# A nanobody on the helical surface of a glycoside hydrolase domain

The surface covered by this nanobody is mostly helical, with nonpolar side chains lying among charged and polar ones and a loop residue at the very end of the chain. It belongs to a glycoside hydrolase family 3 N-terminal domain-containing protein from Actinomycetes.

Target sequence: PTAVAQGNLSTSTLKHDAETWGHQLKKAGVNLNLAPVLDTVPKHFGNNPPIGDLDREYGHTTGRVRTHGLAYAAGMTAAGVDVTVKHFPGLGRVHGNTDTTAGVTDTTTTRHDSYLAPYAAAVKAGAPFVMMSTAIYRRIDPSHPAAFSRTIVTGMLRGDLGFRGVVISDDLGAARQVAKYSVGDRAVDFVKAGGDMVLTVDAGQAKTMTAALLKRARNNAGFEKKVNAAALLVLRAKQARGLL

Starting nanobody: QVQLVESGGGLVQAGGSLRLSCAASGRTSRIQTTGWFRQAQGKEREFVATIWKALNLPYYTNSVKGRFTISRDDATNTVYLQMNSLKPEDTAIYYCAASRIIVPPFLIEEEYFDYWGQGTQVTVSS

Modelled complex:
């Protein structure tokens, strides 16, 4: 069922159902789920293509999103599937879909916004993965998509919220929001901002992205340290699931 | 910079054993991955085994699992490859390689390795 429909269940029912779904995923060989969505879409916001228009939100208040997103995460975790809360710092207040539209900008969210509360709660609960939005957040860093913003990734997610797990990107392969960046720069800029794991729907880009990361690391000791720190976080996540 | 010197190669009959050594000198503190590649006559150089300084984890290509063991001696900055149950198909020049990054298991390729040794010949007679 949709996240909207899941938002109408009791949290105990949702946790139970998510555990059942998690066992099904694990039986199929899946150990990382790119869910739950913790983006809050305000009631009467209007057109919200990435989330609200697709029924991907648990509700219209941060409280409902928090309680139901965490219930889902707890169920998946109980089944042995790592969760990814997404799309930090939030896609519930944009009027374009970053996959299909360039220049997608959130004009409302601030650095200490109340809409970050579901993410703060998930971090406190030990969420192992956070996925970054690629939208631009005008009131936080108007110059960079969130995934490429050191202010947002390192300052807010790592610093303000204290997240110590794996930061994964939203799609950097085909998304129109990042099309103006070269394939290599998408990977480099994400890691520079504090990201750990690049997601791309275009497998053919992996070699280009890897070459760009290696070239930068060879020429910059600070970046080399970031690459090794990112790799270690991914290895630790695999170790925690017995995958090493 | 870093210099890698291999030793321990030679001629051995099938079923025998050899122990290869890779001694590292220079600025070795930044090395995160050390490993072995091999190149048989007329073939491309291929991955054999690596060991990561972080978590001290080894990783092996499928054809050598259970027969080869990679290990580190931190006191001497030396990495070893113990090769048991050798087969004629193991005949190759064996190269030690090192990287300043943690090279991920499924993407171990020559381009990720910064430093290379001169190679040591291993010949396994039938």
């Amino acid at each position: 069922p949709t996240a909207v429909a899941q938002g109408n269940l009791s949290t105990s029912t949702l946790k139970h159902d998510a555990e059942t779904w998690g066992h099904q995923l694990k039986k199929a060989g899946v150990n990382l789920n790119l869910a739950p969505v913790l983006d809050t879409v305000p009631k009467h916001f209007g057109n919200n293509p990435p989330i609200g228009d697709l029924d991907r939100e648990y509700g219209h208040t941060t409280g409902r999103v928090r309680t139901h997103g965490l219930a889902y995460a707890a169920g998946m975790t109980a089944a042995g599937v790592d969760v990814t809360v997404k799309h930090f710092p939030g896609l519930g207040r944009v009027h374009g879909n970053t996959d299909t539209t360039a220049g997608v900008t959130d004009t409302t969210t601030t650095r200490h916004d109340s809409y970050l509360a579901p993410y703060a709660a998930a971090v406190k609960a030990g969420a192992p993965f956070v996925m970054m939005s690629t939208a631009i957040y005008r009131r936080i860093d108007p110059s960079h998509p969130a995934a490429f913003s050191r202010t947002i990734v390192t300052g807010m997610l790592r610093g303000d919220l204290g997240f110590r797990g794996v930061v994964i990107s939203d799609d950097l392969g085909a998304a129109r929001q990042v099309a103006k960046y070269s394939v290599g720069d998408r990977a480099v800029d994400f890691v520079k901002a504090g990201g750990d794991m690049v997601l791309t729907v275009d497998a053919g880009q992996a070699k280009t992205m890897t070459a760009a990361l290696l070239k930068r690391a060879r020429n910059n000791a600070g970046f080399e340290k970031k690459v090794n720190a990112a790799a270690l976080l991914v290895l630790r996540a695999k170790q925690a699931r017995g995958l090493l | 910079q870093v210099q890698l010197v291999e030793s321990g190669g030679g001629l051995v009959q099938a079923g025998g054993s050899l122990r290869l050594s890779c001694a590292a000198s220079g600025r070795t503190s930044r090395i995160q991955t050390t490993g072995w590649f091999r190149q048989a006559q007329g073939k491309e150089r291929e991955f054999v085994a690596t060991i990561w300084k972080a978590l001290n984890l080894p990783y092996y290509t499928n054809s050598v699992k259970g027969r080869f063991t990679i290990s580190r001696d931190d006191a001497t900055n030396t990495v070893y490859l113990q090769m048991n149950s050798l087969k004629p198909e193991d005949t190759a020049i064996y190269y030690c390689a090192a990287s300043r990054i943690i090279v991920p298991p499924f993407l171990i390729e020559e381009e990720y390795f910064d430093y290379w040794g001169q190679g040591t010949q291993v010949t396994v007679s039938s």

Residues are numbered sequentially along each chain, without an antibody numbering scheme. All structures and all shifts in binding are computed predictions, unconfirmed by experiment. Each mutant is compared with the parent sequence, the best design up to that point, and edits always concern the nanobody.

## Arg30Trp/Ile102Thr

Arg30 in CDR1 forms a salt bridge with target Glu224. Ile102 in CDR3 lies against target Asn228, Ala231 and Leu232, and makes a backbone hydrogen bond to Asn228.

Predicted binding is greatly reduced, and the parent sequence stays. The mutant cannot be placed reliably on the target. Losing the ion pair, making a nonpolar contact polar, or both could be responsible.

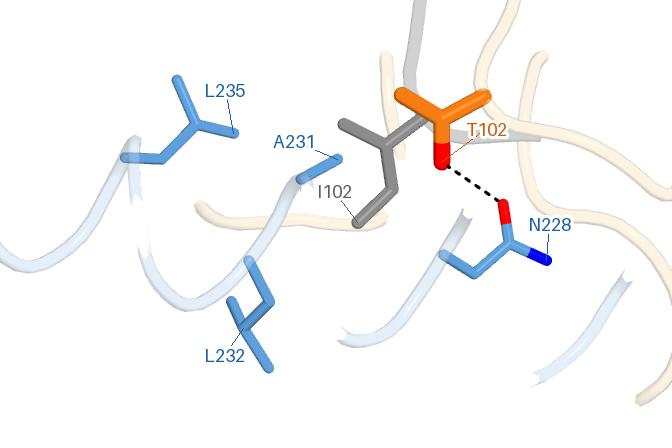
Ile102Thr beside target Asn228, Ala231, Leu232 and Leu235, with the old side chain gray, the new one orange and target residues blue. Only one of the repeated predictions is pictured each time, with dashes for its possible hydrogen bonds; some don't hold up in repeat predictions, and the text doesn't count them.

## Tyr112Ile/Phe113Tyr

In CDR3, Tyr112 rests on target Leu214, while Phe113 only grazes target Arg218.

The mutant is superior by the score and becomes the parent sequence. Ile112 still rests on Leu214, and Tyr113 has no persistent contact. A branched aliphatic group may fit the leucine better than a ring, but the contacts do not explain the gain.

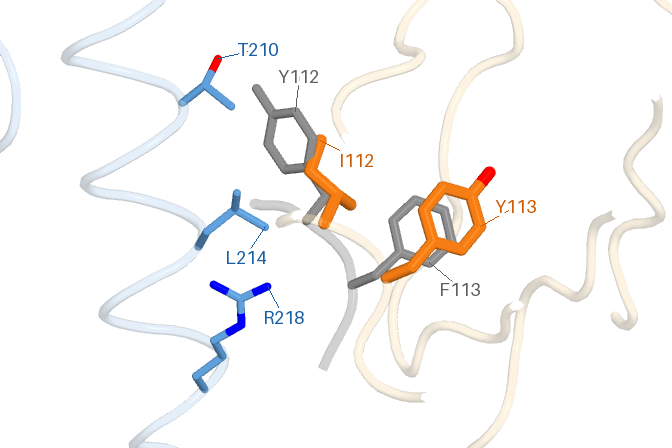
Tyr112Ile/Phe113Tyr near target Thr210, Leu214 and Arg218.

## Ile101Leu/Pro104Leu

Ile101 in CDR3 brushes target Leu214, Glu224 and Asn228. Pro104, further along the loop, has no lasting contact.

The modelled interface improves, and both edits are carried forward. Leu101 packs against target Val227, and Leu104 reaches Val234 and Leu235. Burying more nonpolar helix surface is the likely benefit, though either leucine might supply it.

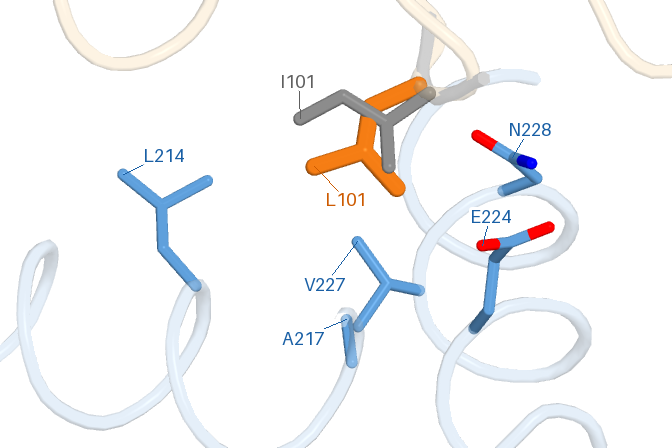
Ile101Leu among target Leu214, Ala217, Glu224, Val227 and Asn228.

## Leu57Arg/Arg100Phe

Leu57 in CDR2 leans on target Gln239. Arg100 in CDR3 pairs with target Glu224 and makes a backbone hydrogen bond to Asn228.

Predicted binding is essentially unchanged, so neither edit is kept. Arg57 hydrogen-bonds to the backbone of target Leu244. Phe100 gives up the salt bridge but retains the backbone bond. That salt bridge may be dispensable, or the new bond may offset its loss.

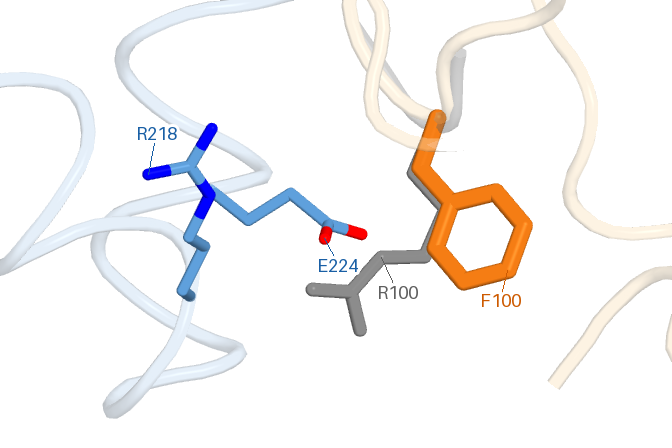
Arg100Phe near target Arg218 and Glu224.

## Leu55Phe/Leu104Met

Leu55 in CDR2 covers target Leu232 and Leu235, and Leu104 covers target Val234 and Leu235.

The calculation has no clear preference, and the parent sequence stands. Phe55 extends to target Arg236, Gln239 and Leu244, and Met104 adds Ala231, but nanobody Trp52 loses its packing on Leu244. The larger side chains may simply trade one contact for another.

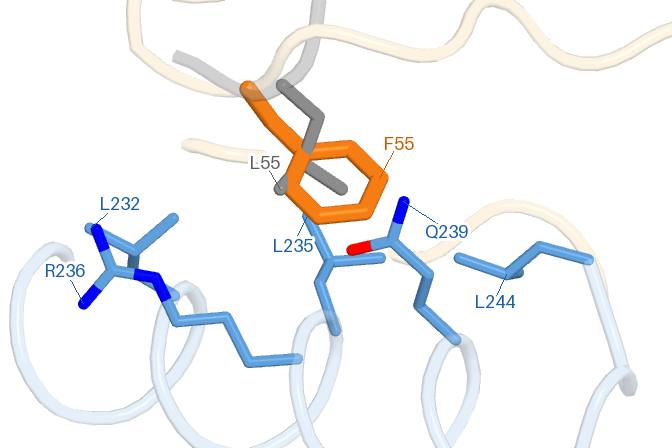
Leu55Phe with target Leu232, Leu235, Arg236, Gln239 and Leu244.

## Arg100Lys/Pro105Leu

Arg100 holds target Glu224 by charge and Asn228 through the backbone. Pro105 in CDR3 lightly touches target Leu244.

This mutant is inferior by the score and is set aside. Lys100 preserves both interactions and packs on Glu224, whereas Leu105 has no stable contact. The nanobody's Leu101 and Leu104 gain packing, but its Trp52 loses Leu244. Since proline restricts the backbone, its removal may unsettle the loop.

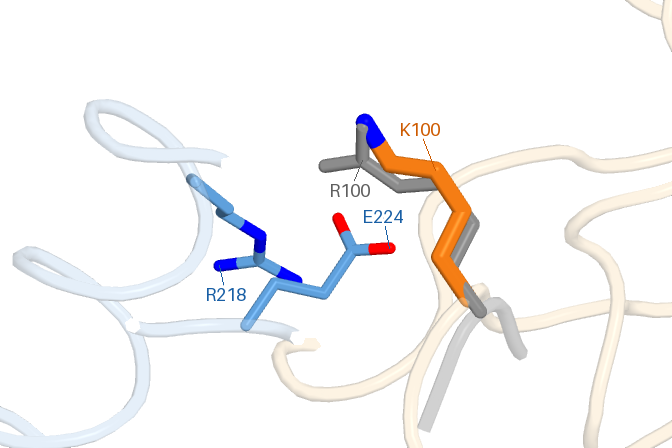
Arg100Lys near target Arg218 and Glu224.

## Arg30Thr/Ile112Val

Arg30 is salt-bridged to target Glu224, and Ile112 sits on target Leu214.

Predicted binding holds level, leaving the parent sequence in place. Thr30 makes no sustained contact, while the smaller Val112 still reaches Leu214. The Arg30 salt bridge thus appears expendable, which suggests that the first mutant suffered from Thr102 or from the bulk of Trp30.

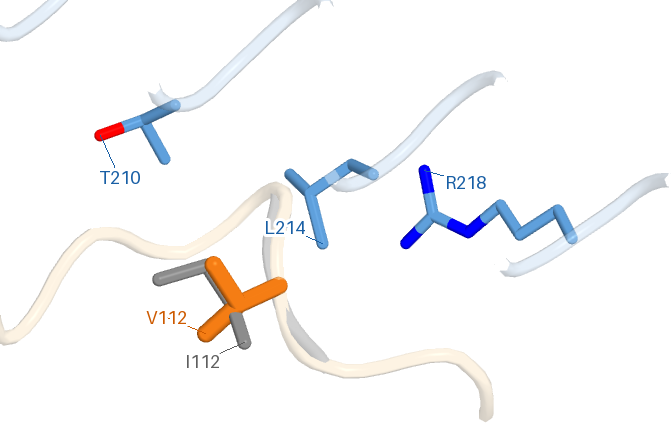
Ile112Val near target Thr210, Leu214 and Arg218.

## Leu101Asn/Ile112Asp

Both original side chains meet aliphatic partners on the target: Leu101 touches Val227, and Ile112 touches Leu214.

The calculation strongly disfavors the pair, which is dropped. No dependable binding arrangement emerges. An amide and a carboxylate are costly to strip of water against nonpolar surface, a plausible cause, although their separate shares are unknown.

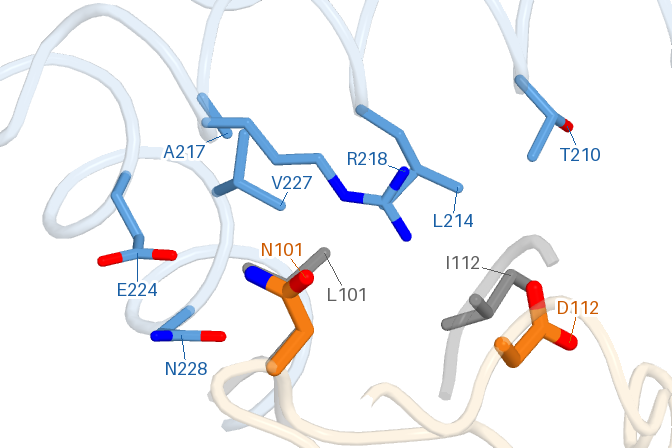
Leu101Asn/Ile112Asp with target residues including Leu214, Ala217, Arg218, Glu224 and Val227.

## Glu109Gln/Tyr113Arg

Glu109 in CDR3 has no regular partner on the target, and Tyr113 only skims target Arg218.

The modelled interface neither improves nor deteriorates, and the parent sequence is retained. Gln109 remains unengaged, and Arg113 skims Arg218 in turn. These positions are probably too peripheral for their charge to matter much.

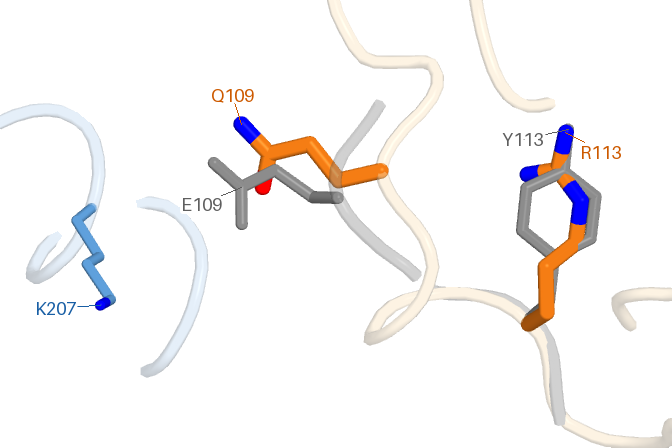
Glu109Gln/Tyr113Arg with target Lys207.

## Arg100Lys/Asp114Glu

Two CDR3 salt bridges are involved: Arg100 with target Glu224, and Asp114 with target Arg218.

By the score the mutant is comparable to the parent sequence, which stays. Lys100 again keeps the salt bridge and the backbone bond, while Glu114 makes only glancing contact with Arg218. The tolerance of lysine here points toward Pro105Leu as the liability in the earlier Lys100 mutant.

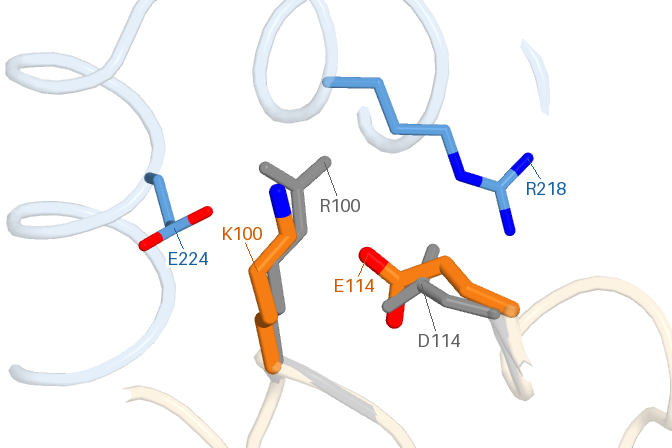
Arg100Lys/Asp114Glu near target Arg218 and Glu224.

## Leu55His/Asp114Leu

Leu55 lies over target Leu232 and Leu235, and Asp114 pairs with target Arg218.

Here the modelled interface deteriorates, and the edits are discarded. His55 only brushes target Leu232 and Arg236, while Leu114 packs against Arg218 without balancing its charge. The nanobody's Arg100 and Leu104 gain packing, but its Trp52 loses Leu244. A polar ring beside leucines, or a hydrophobic group beside arginine, could account for the decline.

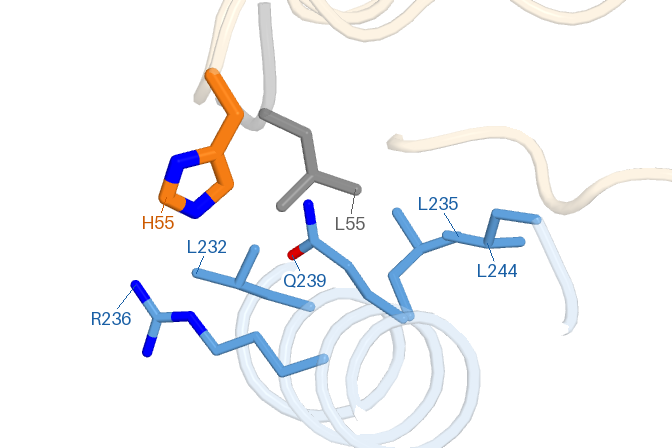
Leu55His with target Leu232, Leu235, Arg236, Gln239 and Leu244.

## Phe106Glu/Asp114Gly

Phe106 in CDR3 makes no consistent contact, whereas Asp114 has its salt bridge to target Arg218.

Predicted binding is improved, and this mutant becomes the parent sequence. Glu106 forms a salt bridge with target Lys238, and Gly114 is out of contact. Nanobody Arg100 gains packing on Glu224, while Leu101 loosens from Val227. The new ion pair may be worth more than the old, though glycine's flexibility could also help the loop settle.

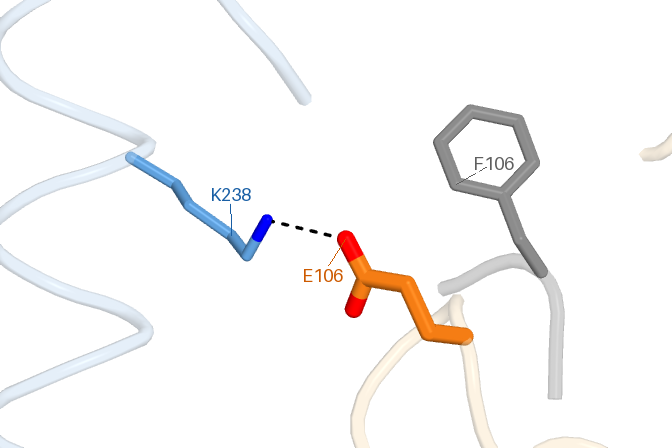
Phe106Glu beside target Lys238.

## Leu55Gly/Glu109Gly

Leu55 now contacts target Leu232, Leu235 and Arg236. Glu109 still has no steady partner.

The calculation rates the two sequences about equally, and the glycines are not adopted. Gly55 just grazes Arg236, and Gly109 stays unengaged, but nanobody Leu57 picks up target Leu235, perhaps compensating. If Leu55 can be spared, lost packing at that position alone is unlikely to explain the His55 mutant.

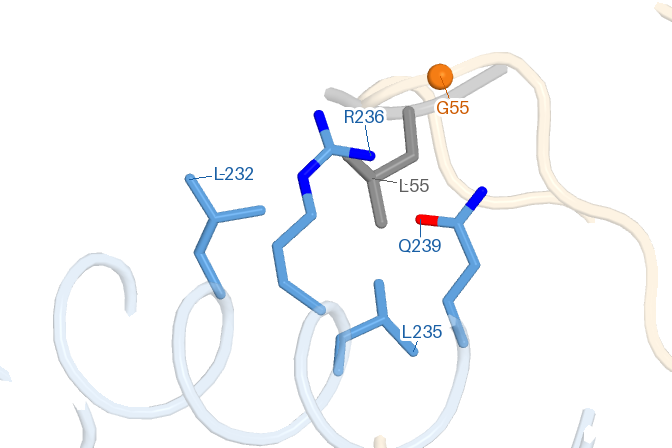
Leu55Gly with target Leu232, Leu235, Arg236 and Gln239.

## Leu101Ser/Glu106Gln

Leu101 sits loosely among target Leu214, Ala217, Glu224, Val227 and Asn228. Glu106 pairs with target Lys238.

Predicted binding is sharply reduced, so the parent sequence remains. Ser101 retains only faint contact with Leu214 and Asn228, and neutral Gln106 scarcely meets Lys238. Nonpolar filling and an ion pair vanish together, and either loss could dominate.

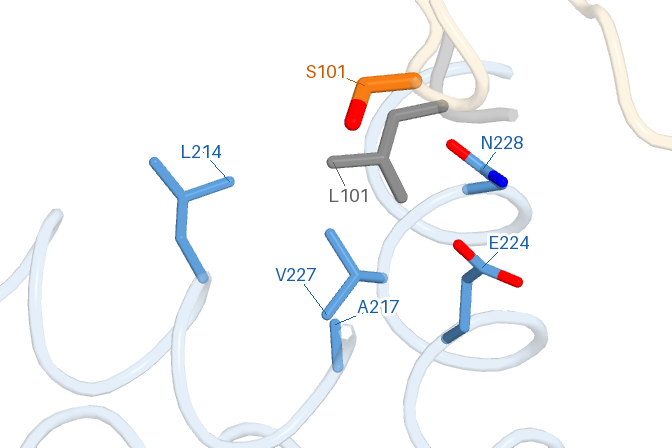
Leu101Ser among target Leu214, Ala217, Glu224, Val227 and Asn228.

## The resulting design

The best design carries Ile101Leu/Pro104Leu/Phe106Glu/Tyr112Ile/Phe113Tyr/Asp114Gly, all in CDR3. It is far superior to the starting nanobody by the score, and its interface is predicted with confidence.

Final sequence: QVQLVESGGGLVQAGGSLRLSCAASGRTSRIQTTGWFRQAQGKEREFVATIWKALNLPYYTNSVKGRFTISRDDATNTVYLQMNSLKPEDTAIYYCAASRLIVLPELIEEEIYGYWGQGTQVTVSS

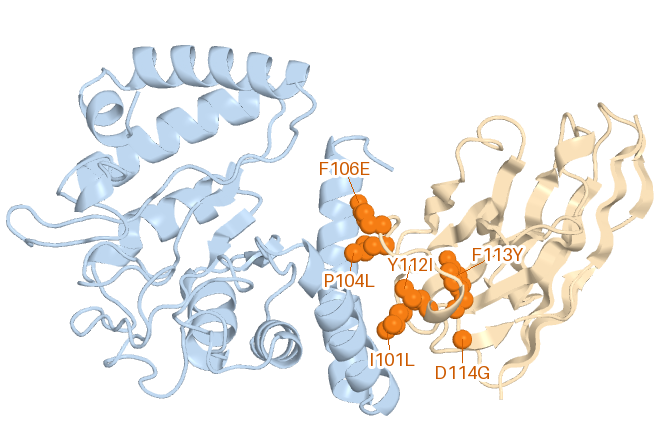
The whole final complex, with the target pale blue, the nanobody pale orange and side chains that differ from the start as orange spheres.

## What this target wants from a binder

The predictions favor nonpolar cover along the target's helical face. Nanobody Ile102 lies on Asn228, Ala231 and Leu232, and Leu104 on Val234 and Leu235. Trp52, Leu55, Leu57, Tyr59 and Pro105 of the nanobody gather around target Leu232, Leu235 and Leu244. Aliphatic side chains are also preferred at nanobody positions 101 and 112, although neither packs firmly in the final model.

Backbone hydrogen bonds link nanobody residues 100 and 102 to target Asn228, and Glu111 to target Arg218. The calculation favors an acid at position 106, facing target Lys238. The salt bridges offered by nanobody positions 30, 100 and 114 appear more negotiable, and positions 109 and 113 tolerate changes of charge.

The predictions argue against polar side chains at nanobody positions 101, 102 and 112, and against replacing Pro105 or neutralizing Glu106. They also give reason for caution with Trp30, His55 and Leu114. Every edit was made alongside another, so these preferences remain inferences from pairs.